# Side-chain edits in a nanobody designed against ParE

The target was the plasmid stabilization system protein ParE from Pseudomonadota.

Target sequence: MKVRYSPEAIADLRRVVDFVEAENPFAARRIALDLQEGVDRLKRFPKIGLPVLKAPDPELIRDLYIGRYTARYLIADETIYILRIWHNKENEKNF

Starting nanobody, numbered sequentially along the chain: EVQLVESGGGVVQPGGSLRLSCAASGFTDNDNLMYWYRQAAGIERELIASIITERYITYVDSVKGRFTISRDNSENTMYLQMNSLRAEDTGLYYCAKILDVTWDLERGRLIVLDVWGQGTLVTVSS

Here is the predicted structure of the unmutated complex.
């Protein structure tokens, strides 16, 4: 399956990595690598994230936990859309 | 080569309506993620609406209930219906499509390959 990023997810990812990079550039690179590896697993195993029970289609909208981060994604047609990314101590993003 | 062309901008009075179009050409694949930005003078671009499917559409709070994004997949055209326009809606409106995203492992960040139209100007004034 293909992976695509929403503009919101791209902004989320930049925010998350830039925040850590200001304090520790090596930690920021580790976080980016971990997020990349976690998201890449969805190409082969699209349903490994947990269904978002509050979503209109819980089987299609899922949360993947990657270390201290969550990536919310949508499975649609042969494509995985990364919708939002946040640190687990943030408020849950909409959906 | 993917190209995006906006149209439909113009001058309207407060409370008026406009319909913007974004025609896409130069096919790469069937993914449908497209979005609208706007930019007022001296301000950073603002993401205002995006569409993946008819069931997954997002809006910034300032346009909810006034703007409606839609798409005609048979024509590869995205629309933005703008109603109840206000002076603060004045700006240059762009459509955009993300073509590819790669990871820059040396810098620990994403490299985004996207396409933007030239923009269409919307002016709301009395």
């Amino acid at each position: 399956m293909k992976v695509r990023y929403s503009p919101e997810a791209i902004a989320d990812l930049r925010r998350v990595v830039d925040f850590v990079e200001a304090e520790n550039p090596f930690a920021a690179r580790r976080i980016a690598l971990d997020l990349q590896e976690g998201v890449d697993r969805l190409k082969r195993f699209p349903k490994i994230g947990l269904p978002v029970l509050k979503a209109p289609d819980p089987e299609l909208i899922r949360d993947l936990y990657i270390g201290r981060y969550t990536a919310r994604y949508l499975i649609a047609d042969e494509t995985i859309y990364i919708l939002r990314i946040w640190h687990n101590k943030e408020n849950e993003k909409n959906f | 080569e993917v190209q995006l062309v906006e149209s439909g901008g113009g001058v309207v009075q407060p409370g008026g309506s406009l319909r913007l179009s974004c025609a896409a050409s130069g096919f790469t694949d069937n993914d449908n993620l497209m979005y609208w930005y706007r930019q007022a003078a001296g301000i950073e671009r603002e993401l205002i609406a995006s569409i993946i499917t008819e069931r997954y559409i997002t809006y910034v709070d300032s346009v909810k209930g006034r703007f409606t994004i839609s798409r005609d997949n048979s024509e590869n055209t995205m629309y933005l219906q703008m109603n109840s326009l206000r002076a603060e809606d004045t700006g240059l409106y762009y459509c955009a499509k993300i073509l590819d995203v790669t990871w820059d492992l040396e810098r620990g960040r994403l490299i985004v390959l996207d396409v933007w139209g030239q923009g269409t100007l919307v002016t709301v004034s009395s």

All structures and outcomes described here were predicted by computer, and none was tested experimentally.

1. The first mutant had valine in place of Leu105, a residue in the nanobody's CDR3 loop that rested against Leu33 in a target helix. Predicted binding was unchanged, and the starting design remained the parent, the best design so far and the basis for the next edit. Valine only grazed target Arg29, Leu33 and Gln36. New contacts elsewhere, including a hydrogen bond from binder Trp103 to target Tyr5, may have offset the looser fit.

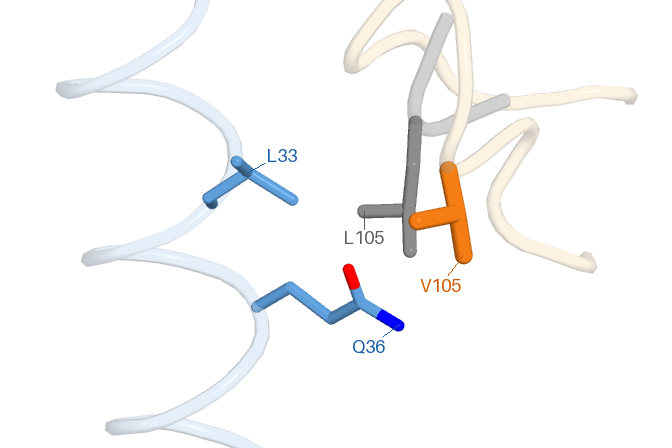
Valine in place of Leu105 near target Leu33 and Gln36, with the old side chain in gray, the new one in orange and target residues in blue. Dashes in these pictures mark polar contacts in a single prediction; the discussion ignores those that don't recur across predictions.

2. Tryptophan was put in place of Arg107, a CDR3 residue with no consistent target contact. The mutant ranked level with the parent and was not kept. The large ring merely brushed target Arg29, so it probably buried too little surface to matter.

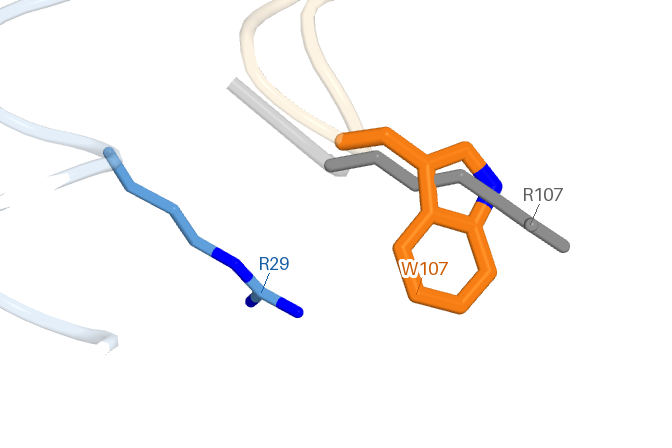
Tryptophan in place of Arg107, with target Arg29.

3. In CDR1, aspartate was tried in place of Asn32, which lightly touched target Tyr81. This left predicted binding unchanged, and the parent stayed. The new carboxylate formed a salt bridge with Arg4 on a target strand, while binder Asp31 gained polar contacts but stopped packing against that arginine. Pairing charges means giving up contact with water, which may have cancelled the gain.

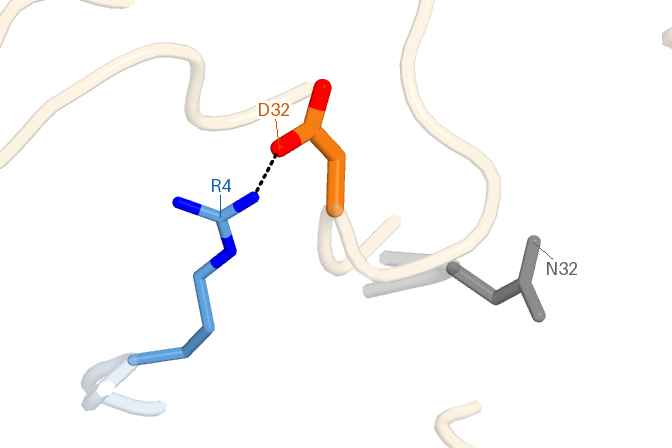
Aspartate in place of Asn32, with target Arg4.

4. The next edit put serine in place of Thr53, a CDR2 residue that just reached target Ala76. The ranking held steady, and threonine was retained. Serine, which lacks threonine's methyl group, made no lasting target contact, suggesting that the original touch had contributed little.

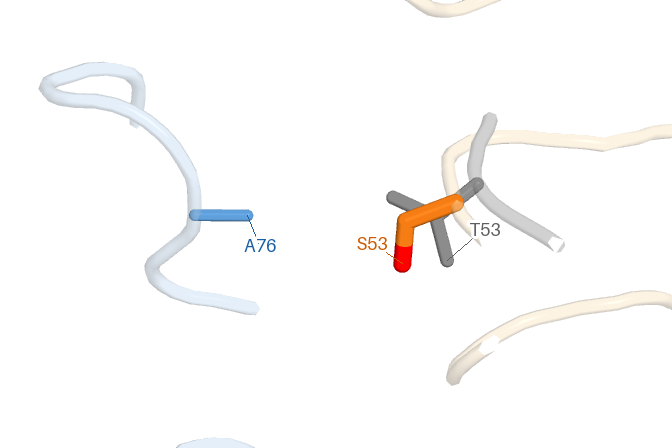
Serine in place of Thr53, with target Ala76.

5. Phenylalanine in place of Tyr56 removed the hydroxyl from a CDR2 ring that lay against target Leu74, Leu83 and Phe95. Predicted binding was unchanged, so the parent stood. Phenylalanine kept those partners and also reached target Ile61. The ring appeared sufficient for this hydrophobic patch, with or without its hydroxyl.

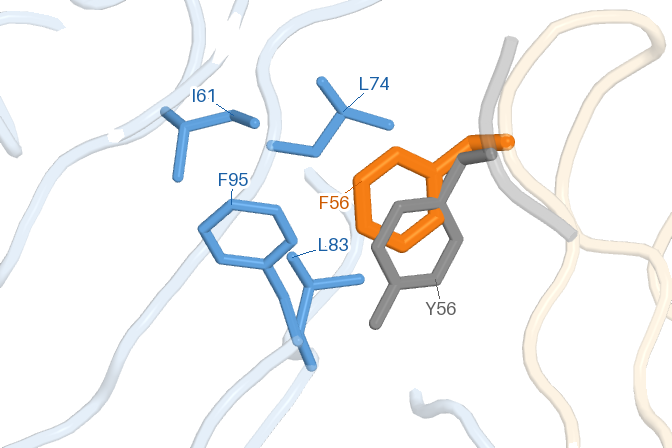
Phenylalanine in place of Tyr56, with target Ile61, Leu74, Leu83 and Phe95.

6. This mutant carried isoleucine in place of Val101, which sat in CDR3 against target Tyr5 and Ile10. It ranked about the same as the parent and was set aside. Isoleucine met the same residues, and its extra carbon apparently found no useful space to fill.

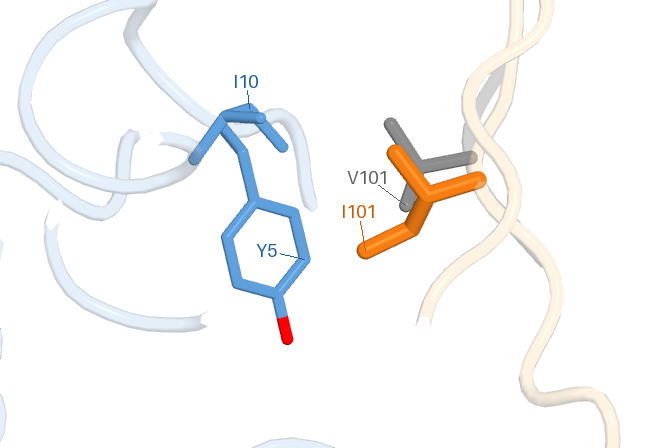
Isoleucine in place of Val101, with target Tyr5 and Ile10.

7. Phenylalanine was introduced in place of Ile52, a CDR2 residue that leaned on Tyr81 in a target strand. Predicted binding improved, and the mutant became the parent. The ring kept the Tyr81 contact and extended to target Ser6 and Leu83. Elsewhere, binder Asn30 gained a hydrogen bond to target Lys2, while salt bridges from binder Asp29 to target Lys2 and from binder Arg55 to target Asp57 were lost. A broad, flat ring probably covered this largely nonpolar surface more fully than branched isoleucine could.

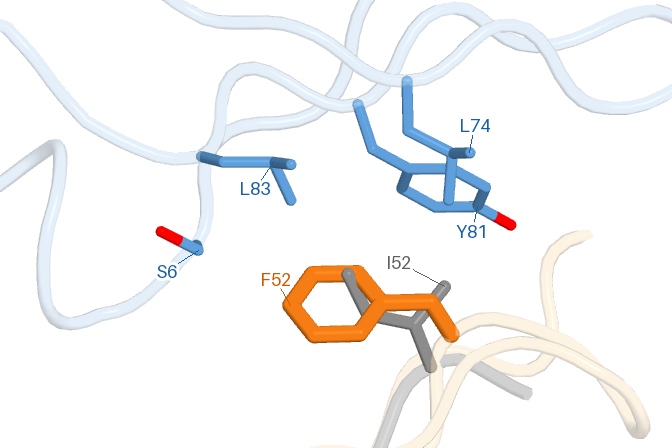
Phenylalanine in place of Ile52, with target Ser6, Leu74, Tyr81 and Leu83.

8. The new parent received aspartate in place of Glu106, a CDR3 residue that skimmed target Arg29. With predicted binding unchanged, the edit was dropped. The shorter acid had the same marginal contact. Neither side chain formed a salt bridge with the arginine, which may explain why length made no difference.

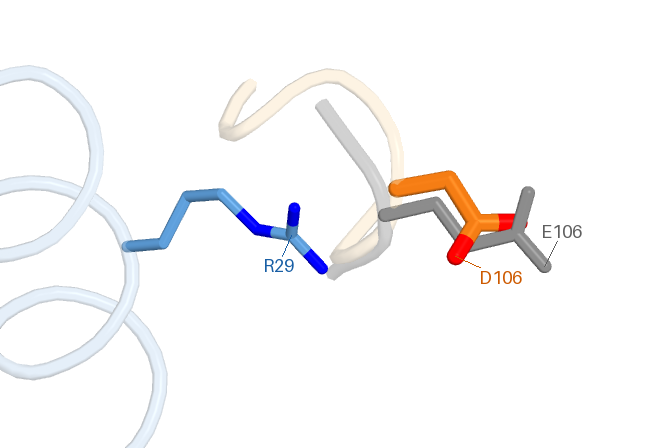
Aspartate in place of Glu106, with target Arg29.

9. Isoleucine in place of Val112 enlarged a CDR3 side chain that contacted Ile10 in a target helix. The mutant ranked alongside the parent and did not replace it. The Ile10 contact persisted, and binder Asp29 regained its salt bridge with target Lys2. Either branched hydrophobic residue seemed adequate here.

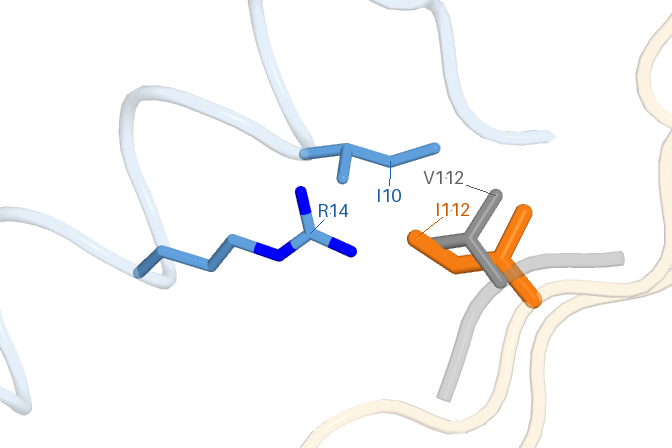
Isoleucine in place of Val112, with target Ile10 and Arg14.

10. Threonine was tested in place of Val101, the CDR3 residue lying against target Tyr5 and Ile10. This mutant ranked better and became the parent, now carrying Phe52 and Thr101. Threonine, shaped like valine but with a hydroxyl replacing a methyl, touched both residues only lightly. Binder Leu110 shifted its packing from target Ile10 to Tyr5, and binder Arg109 formed a salt bridge with target Asp18 while approaching the like charge of target Arg14. Binder Asn30 lost its hydrogen bond to target Lys2. These mixed changes did not clearly explain the gain, although the hydroxyl, which valine and isoleucine both lack, may have helped the loop settle differently.

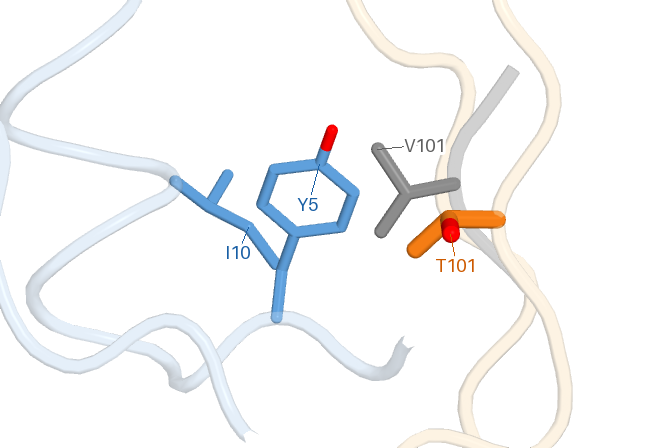
Threonine in place of Val101, with target Tyr5 and Ile10.

11. Alanine in place of Glu106 removed the CDR3 carboxylate from the vicinity of target Arg29. No change in predicted binding followed, and glutamate stayed. Alanine still brushed the arginine, so a negative charge at this position appeared dispensable.

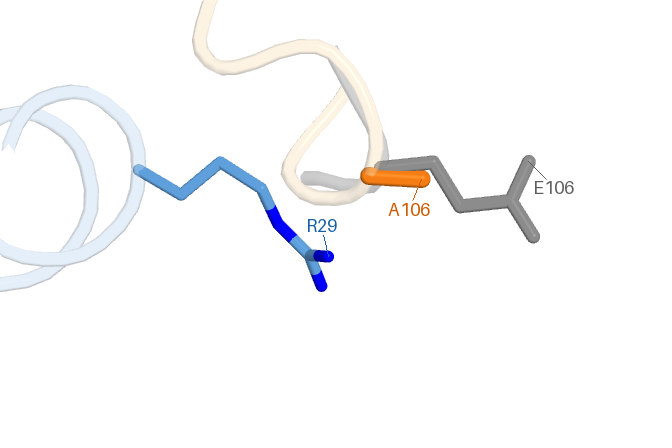
Alanine in place of Glu106, with target Arg29.

12. In CDR2, asparagine was put in place of Tyr56, which in this parent covered Ile61, Leu74 and Leu83 on the target's strands. Predicted binding was reduced, and the edit was discarded. Asparagine held on to Leu74 alone. Since phenylalanine had been tolerated here, the likely cause was the loss of the ring, as a short polar amide is poor cover for a hydrophobic patch.

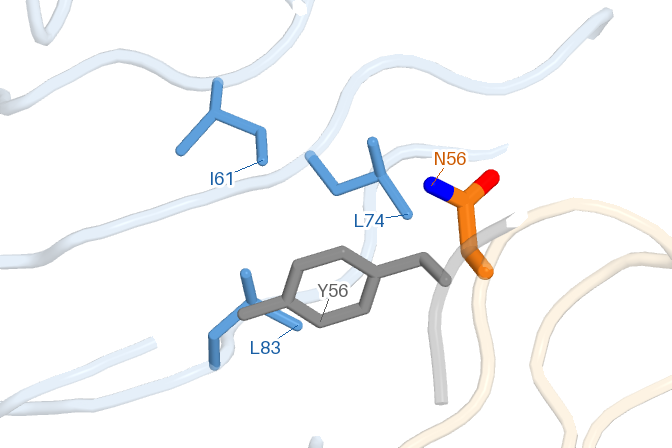
Asparagine in place of Tyr56, with target Ile61, Leu74 and Leu83.

13. Aspartate in place of Glu106 was tried again, now in the parent containing Thr101, where this CDR3 glutamate still grazed target Arg29. The mutant ranked no differently and was not kept. Aspartate also made only glancing contact, consistent with a position at the margin of the interface.

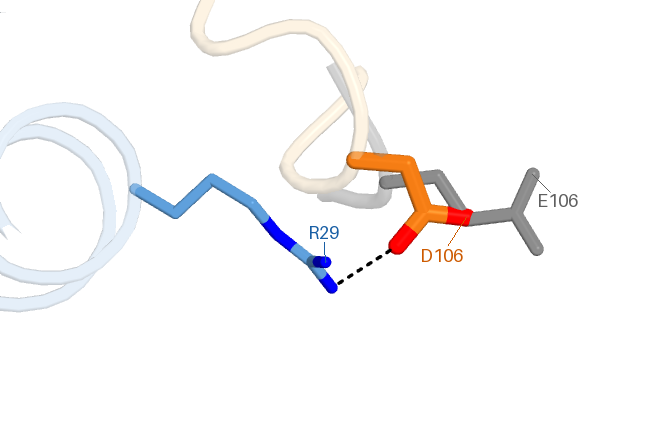
Aspartate in place of Glu106, shown beside target Arg29.

14. Arginine in place of Asn30 added a positive charge at a CDR1 position in faint contact with target Lys2. Predicted binding stayed the same, as did the parent. Arginine found no stable partner on the target, and its flexible side chain may have avoided the like-charged lysine by facing solvent.

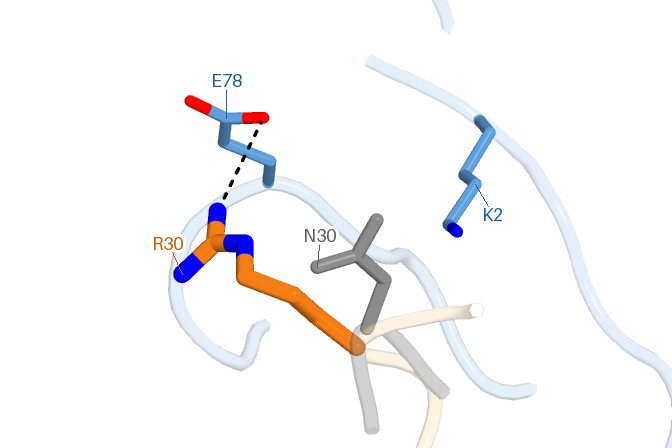
Arginine in place of Asn30, with target Lys2 and Glu78.

15. Tyrosine in place of Phe52 added a hydroxyl to the CDR2 ring seated on target Ser6, Tyr81 and Leu83. Mutant and parent ranked about equally, so phenylalanine remained. Tyrosine preserved those contacts and added target Leu74. The advantage over isoleucine therefore seemed to come from the ring that both aromatic residues share.

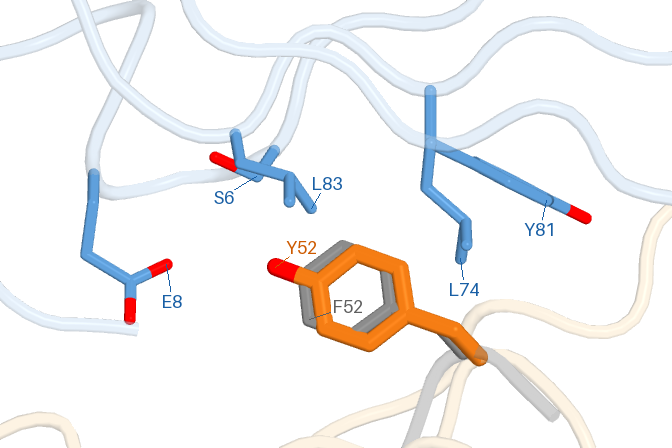
Tyrosine in place of Phe52, with target Ser6, Glu8, Leu74, Tyr81 and Leu83.

16. Alanine was put in place of the binder's Leu33, a CDR1 residue that pressed against target Tyr81. The edit improved predicted binding and was kept. Alanine still packed against Tyr81 and gained a backbone hydrogen bond to it. Binder Asp31 now also lay against Tyr81, binder Phe52 reached target Leu74, and binder Leu99 made a backbone hydrogen bond with target Arg4. Removing bulk probably let the surrounding loops sit closer to the target's strands.

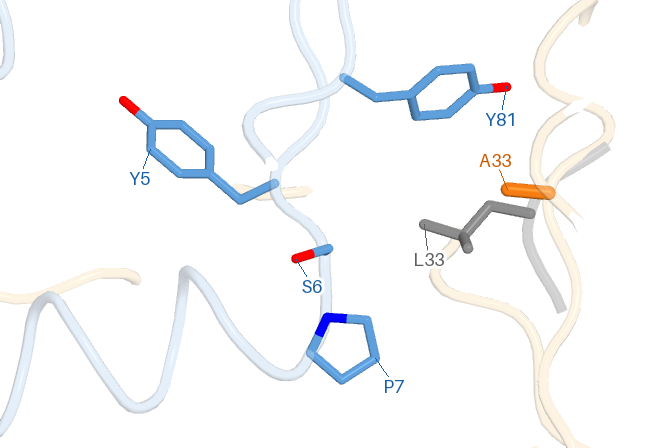
Alanine in place of binder Leu33, with target Tyr5, Ser6, Pro7 and Tyr81.

The best design combined Ala33, Phe52 and Thr101. It ranked far better than the starting nanobody, and its interface was predicted with confidence.

Final sequence: EVQLVESGGGVVQPGGSLRLSCAASGFTDNDNAMYWYRQAAGIERELIASIFTERYITYVDSVKGRFTISRDNSENTMYLQMNSLRAEDTGLYYCAKILDTTWDLERGRLIVLDVWGQGTLVTVSS

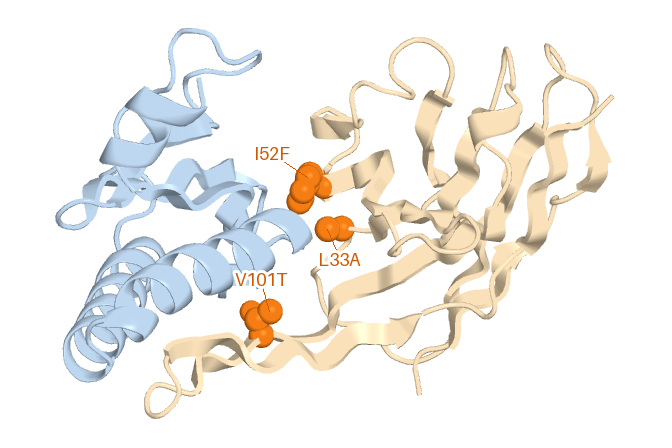
The whole final complex, with the target in pale blue, the binder in pale orange and the side chains that differ from the start as orange spheres.

Against ParE, the predictions favored aromatic rings at binder positions 52 and 56, covering the strand surface formed by target Ile61, Leu74, Tyr81 and Leu83. Phenylalanine and tyrosine served about equally at either position. The predictions also preferred small alanine to leucine at binder position 33, beside target Tyr81, and threonine to a purely hydrophobic side chain at 101, beside target Tyr5.

Other positions carried the modelled interface, although most were never varied. Binder Asp29, Asp31 and Asp100 paired with target Arg4, and Asp29 also with target Lys2. The hydrophobic CDR3 residues Trp103, Leu105, Leu110 and Val112 covered the target's helices around Ile10, Leu13, Ala32 and Leu33, while binder Tyr35, Tyr37, Leu47 and Ile98 surrounded target Pro7.

The predictions argued against a short polar residue at binder position 56 and against leucine's bulk at 33. They gave no reward for an extra carbon at 101 or 112, or for the charge changes tried at 30, 32, 106 and 107. What they favored was broad aromatic cover of the target's hydrophobic strands, with neighboring side chains small enough to allow a close fit.